This page follows a minibinder of 89 residues designed against a type II toxin-antitoxin system toxin of the RelE/ParE family, from Bacteria; the sequence used may be one domain of the protein. Every structure and every outcome below was computed, not measured, so whether any of these designs really binds is unknown.

Target sequence: MSYTLKFAPQTKKDLKKLPVYIQKFILNSLKEFANNFSNEYEAELIKTGKIKKLKGEWEGFYRLRLRTYRVIYQKNANELVILIIRISHRKNIYL

Starting design: MSEKERKDREFLESLSFPGLIELAVIHVALMLGRVDVTEEEAKEEVDEEKARKNLRSLEFSEEDIEFMLEVVEAVRKSKSKEEVLRRLQ

The two are predicted to dock like this:
């Protein structure tokens, strides 16, 4: 089963700040991520450092690395949804 | 130059040289229709006709396509951010 990709309102704002070619690259990458998503896939990406489980005020969320961009997401396995919360450039992700 | 082109140039000026290299990789990924392009692959000379065809299928404007090709070429030929920006003047 594949996960449905959904975007929080703030994510739409995050994307509009970026040049269109970055937006298209991020969207293509996220579509591939959701299509391949499983607990085993996520665990493998955590092992390699492409995903980090967040701490502090972001506890319960995950950060996916897409080149120089960082994507914060939450998953709902019951609904098979990956919810994209924030997208930022590396300079800004550590606020 | 257009307002969009000016904003794109300002974005480039905000990046470090490693950031410009990563941007070039992202451009080449779009030109090749892939998400997994390496830095080494992005340093290869691009088949411009194929790149233009792929970028048009992604609905980029001709203005965007020309700028993207210029950025990739400038980064490929440069060893510093200053050199990249000079080539894009």

In its modelled pose, the starting design laid its second helix against a helix of the target. From that binder helix, Leu23, Ile26, His27, Ala29 and Leu30 covered the target's Tyr21, Ile22, Lys24 and Phe25, and Ile26 also reached Tyr69 on a neighboring strand. At one edge, the binder's Glu22 formed a salt bridge with the target's Arg67 and packed against Thr68, while Val25 lay on Arg67. Around this center, Phe11 on the first helix touched the target's Pro19, Val35 in a loop met Asn28 and Ser29, and Leu58, Phe60 and Met68 closed over Tyr21 and Lys24 from the far side. Each variant below carried one mutation and was compared with the running best, which at first was this design.

The first variant carried F60Y, in the loop after the binder's fourth helix. Predicted affinity decreased greatly, and the running best was unchanged. Phe60 had packed against the target's Tyr21 and Lys24. With tyrosine there, the model gave no pose reliable enough to read contacts from. The mutation adds only a hydroxyl to the ring, so this polar group may have been poorly tolerated at a greasy contact.

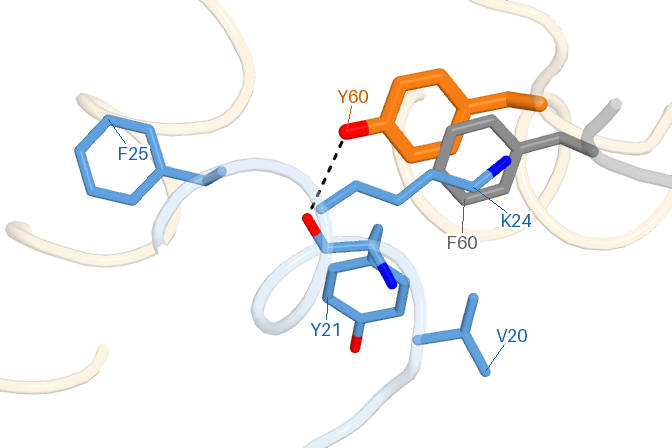
Close-up of F60Y beside target residues Val20, Tyr21, Lys24 and Phe25, with the old side chain in gray, the new one in orange and the target's residues in blue. In every panel, a dashed line is a polar contact in that particular model; some don't hold up in repeat predictions, and the text doesn't count them.

Next came I26L, in the middle of the binder's second helix. This too brought a large decrease in predicted affinity, and the mutation was dropped. Ile26 had sat against three target residues, Ile22, Phe25 and Tyr69. Again the variant had no trustworthy pose, so there were no new contacts to compare. Leucine is equally greasy and the same size, which suggests that the shape of the side chain mattered here.

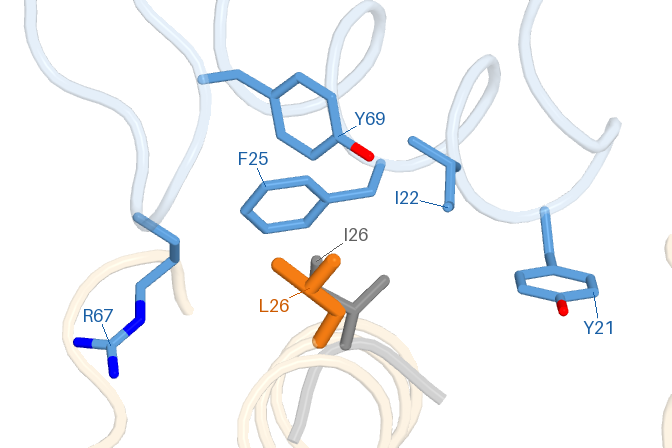
Close-up of I26L beside target residues Tyr21, Ile22, Phe25, Arg67 and Tyr69.

The mutation F11L changed the first helix of the binder. Predicted affinity increased greatly, and F11L joined the running best. Phe11 had touched only the target's Pro19, whereas Leu11 packed against both Pro19 and Tyr21. Elsewhere, the binder's Asp8 gained a hydrogen bond to Tyr21 and packed against it, and Glu22 gained a hydrogen bond to Thr68. In exchange, Leu23 lost its packing on Tyr21 and Ile22, and Leu30 lost Tyr21. The smaller side chain probably let the first helix settle closer to Tyr21.

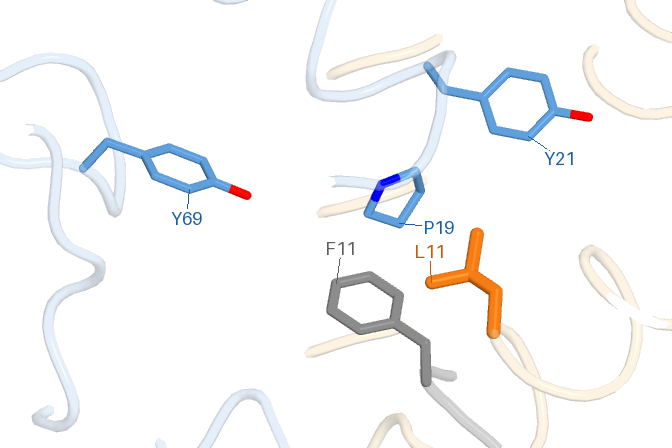
Close-up of F11L beside target residues Pro19, Tyr21 and Tyr69.

H27L was then tried on the second helix, facing the target's Tyr21. Predicted affinity increased, and the mutation was kept alongside F11L. Both the old histidine and the new leucine packed against Tyr21. Leu30 of the binder regained contact with Tyr21 and Lys24, while Glu22 lost its hydrogen bond to Thr68 and Asp36 lost a salt bridge with Lys50. The likely reason for the gain is that a greasy side chain suits the face of an aromatic ring better than a polar one.

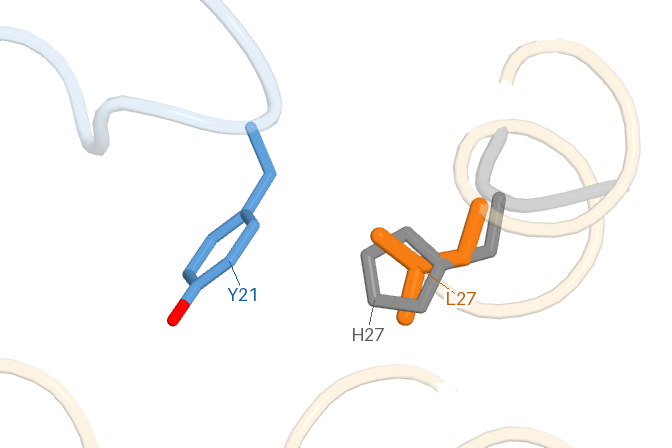
Close-up of H27L beside target residue Tyr21.

With L58I, at the end of the binder's fourth helix, predicted affinity held about level, and the running best kept leucine. The contact listed for this residue was a hydrogen bond from its backbone to the target's Lys24, and it was present before and after. Since the side chain does not make that bond, a swap between two greasy residues of equal size would be expected to change little.

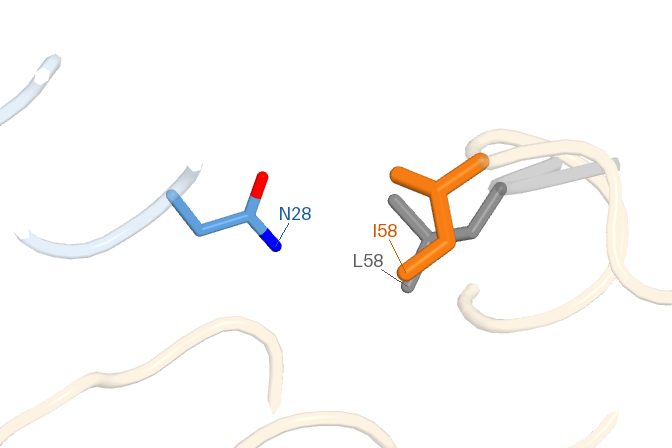
Close-up of L58I beside target residue Asn28.

L30M replaced a leucine near the end of the second helix. Predicted affinity increased, and the running best now carried F11L, H27L and L30M. Leu30 had packed against the target's Tyr21, Lys24 and Phe25, but Met30 kept only Phe25. Glu22 gained hydrogen bonds to both the side chain and the backbone of Thr68, and Val35 reached Glu32. Against that, Ala29 lost Phe25 and Phe60 lost Val20. The methionine itself touched less of the target, so its own contacts do not explain the gain; the better-held Glu22 may have contributed.

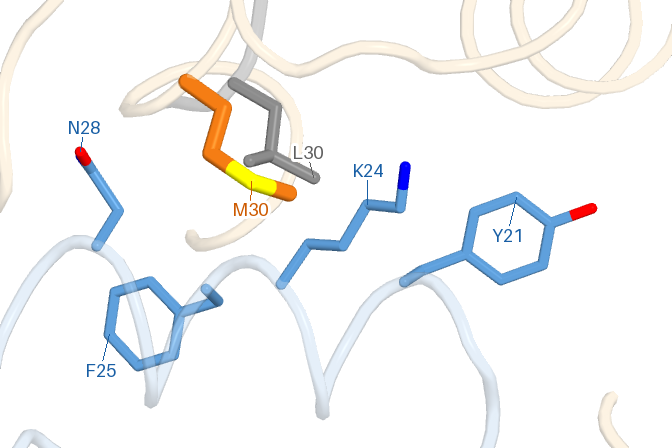
Close-up of L30M beside target residues Tyr21, Lys24, Phe25 and Asn28.

L15F altered the loop between the binder's first two helices. Predicted affinity decreased, and leucine stayed. Leu15 had packed against the target's Tyr94; Phe15 made no lasting contact with the target. Nearby, Ser14 lost both its packing on Tyr94 and its backbone hydrogen bond with Leu95, and Asp8 lost its packing on Tyr21. The larger ring was probably too bulky for this spot.

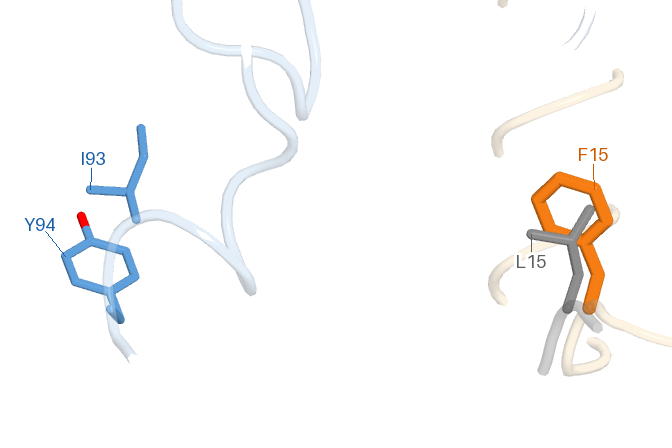
Close-up of L15F beside target residues Ile93 and Tyr94.

L27V returned to the position that H27L had changed. Predicted affinity was essentially unchanged, so Leu27 remained. The shorter valine no longer held a steady contact with the target's Tyr21, and Ser14 lost its packing on Tyr94. The contacts alone would have suggested a loss. A greasy residue may be enough here, even when it does not reach the tyrosine firmly.

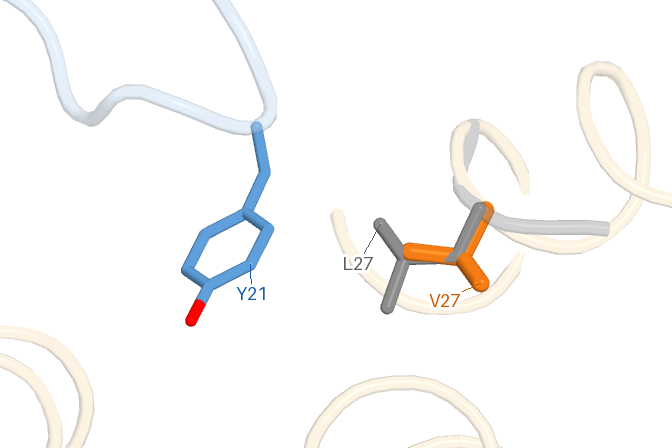
Close-up of L27V beside target residue Tyr21.

G19E placed an acid at the start of the second helix, where Gly19 had only grazed the target's Ile93. Predicted affinity came out about the same, and the glycine was retained. Glu19 formed a salt bridge with the target's Lys91, and Asp36 gained one with Lys50. However, Ser14 lost its contacts with Tyr94 and Leu95, and Leu15 lost Tyr94. The new charge pairs may simply have been offset by these losses.

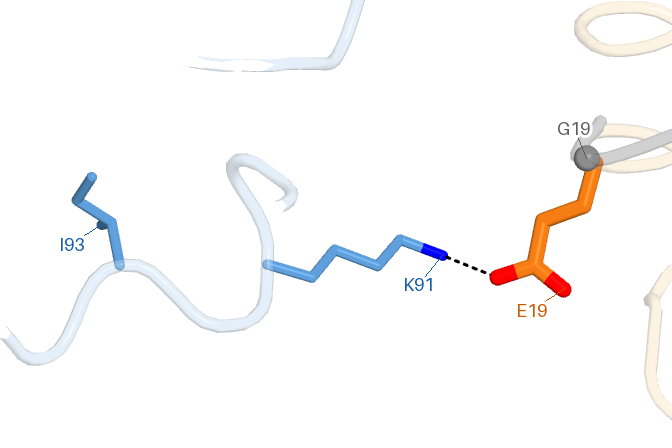
Close-up of G19E beside target residues Lys91 and Ile93.

D36E lengthened an acidic side chain in the loop after the second helix. There was no real change in predicted affinity, and the aspartate stayed. Asp36 had both packed against the target's Arg67 and formed a salt bridge with it. Glu36 kept the salt bridge without the packing, and Glu22 lost its hydrogen bond to the backbone of Thr68. Keeping the negative charge opposite an arginine probably accounts for the level result.

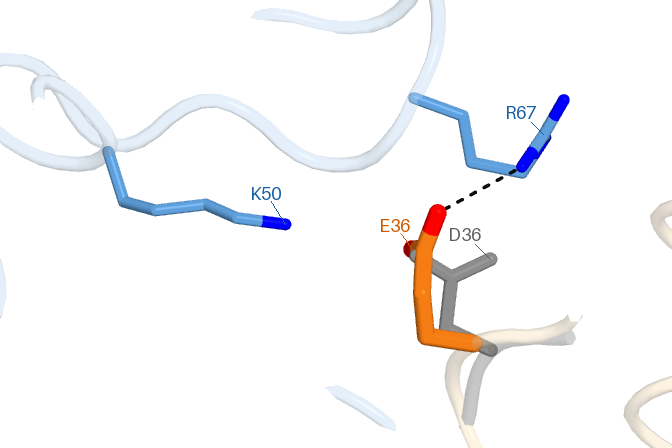
Close-up of D36E beside target residues Lys50 and Arg67.

L23R put a long, positively charged side chain on the second helix. Predicted affinity decreased greatly, and the mutation was not kept. Leu23 had made only slight contact with the target's Ile22, whereas Arg23 both packed against Tyr21 and hydrogen-bonded to it. Ser16 also gained a hydrogen bond to the backbone of Tyr94. Yet Lys4 and Asp8 on the first helix both lost their hydrogen bonds to Tyr21, and Asp8 its packing as well. The bulky arginine seems to have taken over Tyr21 at the expense of the first helix.

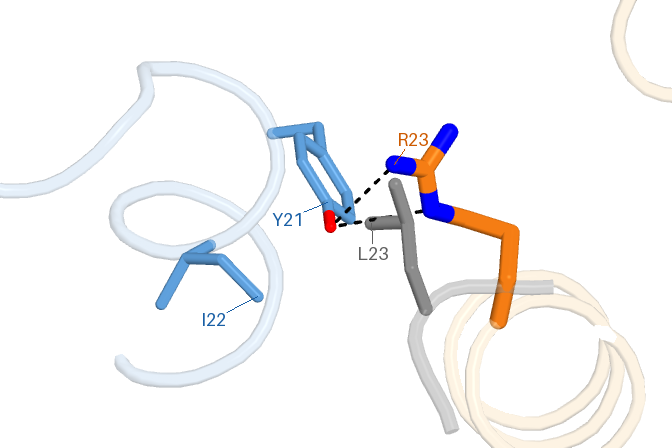
Close-up of L23R beside target residues Tyr21 and Ile22.

S16G removed a side chain from the loop before the second helix. Predicted affinity stayed about where it was, and Ser16 was retained. The serine side chain had hydrogen-bonded to the backbone of the target's Asn92 and Ile93, and its own backbone had paired with that of Ile93. Gly16 held none of these steadily. Ser14 also lost its contacts with Tyr94 and Leu95, and Glu22 its hydrogen bond to the backbone of Thr68. The contacts do not explain why so many losses cost so little.

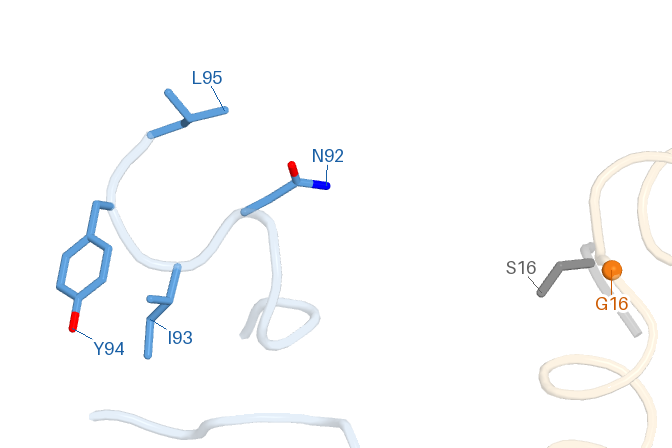
Close-up of S16G beside target residues Asn92, Ile93, Tyr94 and Leu95.

M68W enlarged a residue on the binder's fifth helix. Predicted affinity decreased, and methionine stayed. Both side chains packed against the target's Tyr21. With tryptophan, Leu23 and Ile26 gained contact with Tyr21, and Met30 with Lys24, but the hydrogen bonds from Lys4 and Asp8 to Tyr21 disappeared, as did Asp8's packing. The extra bulk probably disturbed how the first helix met this tyrosine.

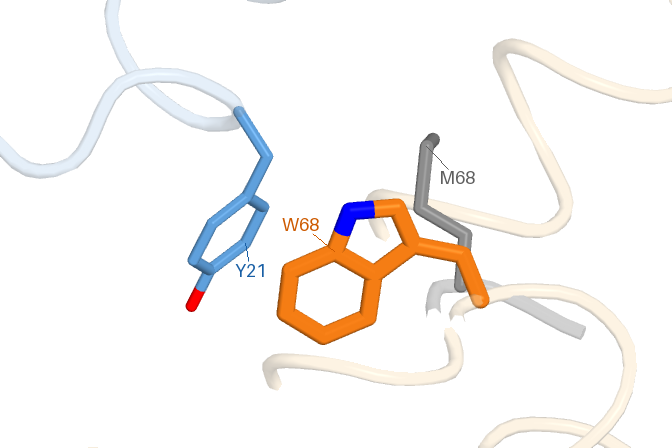
Close-up of M68W beside target residue Tyr21.

G19K tested a basic residue at the position where G19E had placed an acid. Here predicted affinity decreased greatly, and glycine remained. Lys19 packed against the target's Leu95, and Leu15 moved its contact from Tyr94 to Leu95, while Ser14 lost its contacts with both. A positive charge is likely to be unwelcome near the target's Lys91, the residue that Glu19 had paired with.

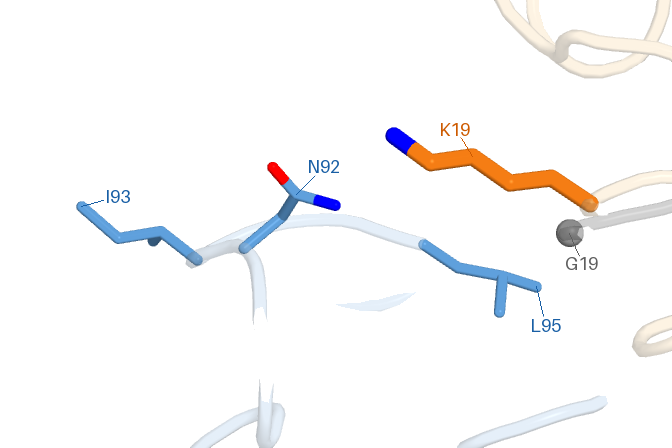
Close-up of G19K beside target residues Asn92, Ile93 and Leu95.

M30Q exchanged the methionine gained earlier for a polar residue of similar length. Predicted affinity was about the same, so Met30 was kept. The packing on the target's Phe25 gave way to a hydrogen bond from the glutamine side chain to the backbone of Tyr21. Phe60 regained Val20, but Glu22 lost its packing on Arg67 and both hydrogen bonds to Thr68. The new polar contact may have made up for what was lost.

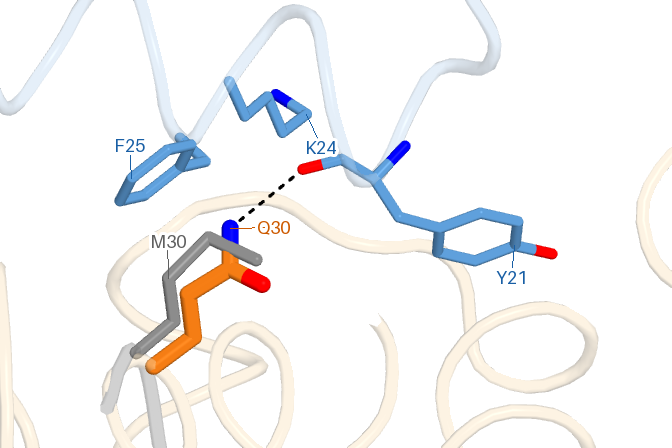
Close-up of M30Q beside target residues Tyr21, Lys24 and Phe25.

D8S shortened an acidic residue on the first helix and removed its charge. Predicted affinity decreased greatly, and Asp8 stayed. Asp8 had hydrogen-bonded to the target's Tyr21 and packed against it; Ser8 hardly reached it. Lys4 lost its hydrogen bond to the same tyrosine, Ser14 lost Tyr94, and Leu58 lost Asn28. Serine is probably too short to do the aspartate's work.

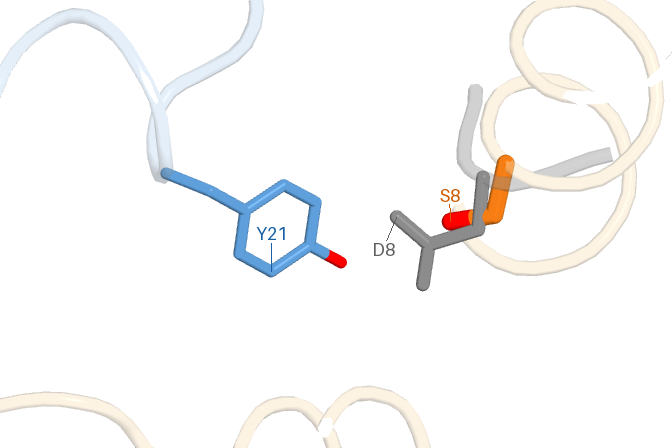
Close-up of D8S beside target residue Tyr21.

L15I made a subtler change at the loop position where phenylalanine had been tried. Predicted affinity decreased, and the leucine was kept. Ile15 still packed against the target's Tyr94, and Asp36 gained a salt bridge with Lys50. Ser14 lost its contacts with Tyr94 and Leu95, however, and Ser16 its hydrogen bond to the backbone of Asn92. Because isoleucine is as greasy as leucine, shape is the likelier cause.

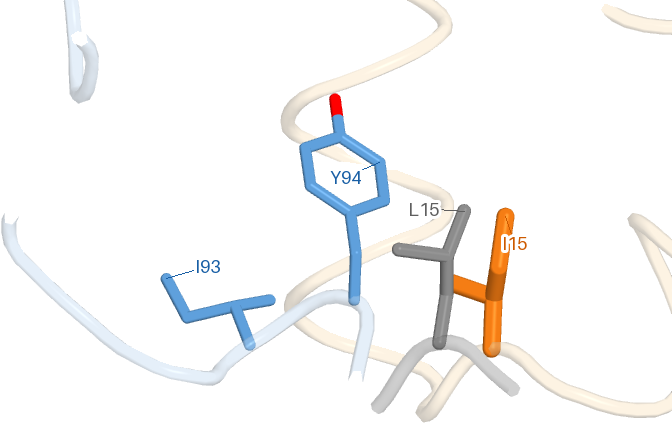
Close-up of L15I beside target residues Ile93 and Tyr94.

L23F brought an aromatic ring to the position where arginine had been tried. Predicted affinity was much the same, and Leu23 remained. Phe23 packed against the target's Tyr21 and Ile22, more than leucine had managed, and Asp36 gained a salt bridge with Lys50. In return, Leu27 lost Tyr21 and Glu22 lost its hydrogen bond to the backbone of Thr68. Gains and losses may have roughly balanced.

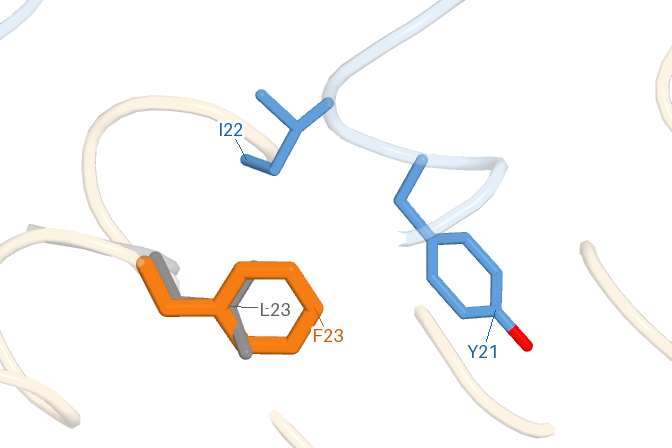
Close-up of L23F beside target residues Tyr21 and Ile22.

D36H replaced the loop aspartate with histidine. Predicted affinity decreased, and aspartate stayed in the running best. The salt bridge and packing on the target's Arg67 were reduced to a hydrogen bond. Ser16 lost its bond to the backbone of Asn92, and Glu22 both of its bonds to Thr68. Losing the negative charge opposite an arginine is the likely reason, in keeping with the level result for glutamate.

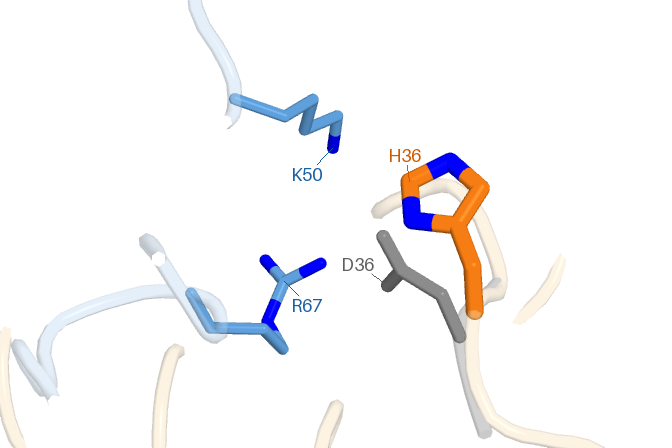
Close-up of D36H beside target residues Lys50 and Arg67.

The overall best was therefore the starting design with F11L, H27L and L30M, and its predicted affinity was far higher than that of the start.

Best design: MSEKERKDRELLESLSFPGLIELAVILVAMMLGRVDVTEEEAKEEVDEEKARKNLRSLEFSEEDIEFMLEVVEAVRKSKSKEEVLRRLQ

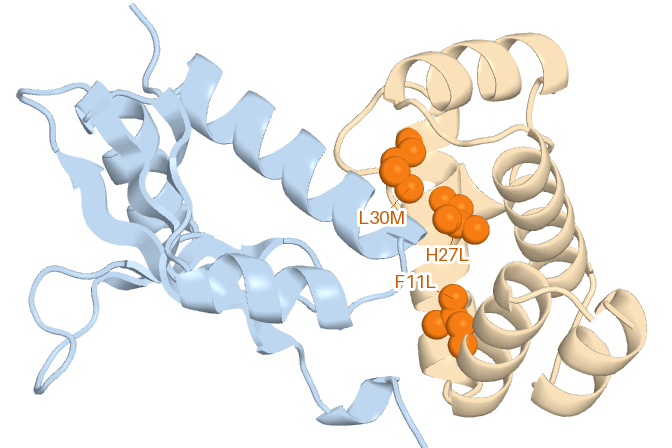
The whole complex, with the target in pale blue, the binder in pale orange and the side chains that differ from the starting design, Leu11, Leu27 and Met30, as orange spheres.

The predictions favor a binder built around the target's Tyr21. On the first helix, they favor leucine over phenylalanine at position 11 and an aspartate at position 8, where serine was much worse. On the second helix, position 26 favored isoleucine over leucine, though only in the starting design. Position 27 favored a greasy residue over histidine, with leucine and valine about equal. Position 30 favored methionine over leucine but accepted glutamine, so greasiness is not strictly needed there. Leu15 did better than a bulkier or differently shaped residue, Phe60 better than tyrosine, and Met68 better than tryptophan.

Toward the target's Arg67, an acid at position 36 is favored, whether aspartate or glutamate; Glu22 appears to help on the same side, but was never varied. The predictions advise against a positive charge at position 19 or 23, although glutamate at 19 and phenylalanine at 23 were tolerated. They also caution against judging a mutation by its own new contacts: Arg23 gained Tyr21 and still fared far worse, while Gly16 lost several hydrogen bonds at little predicted cost.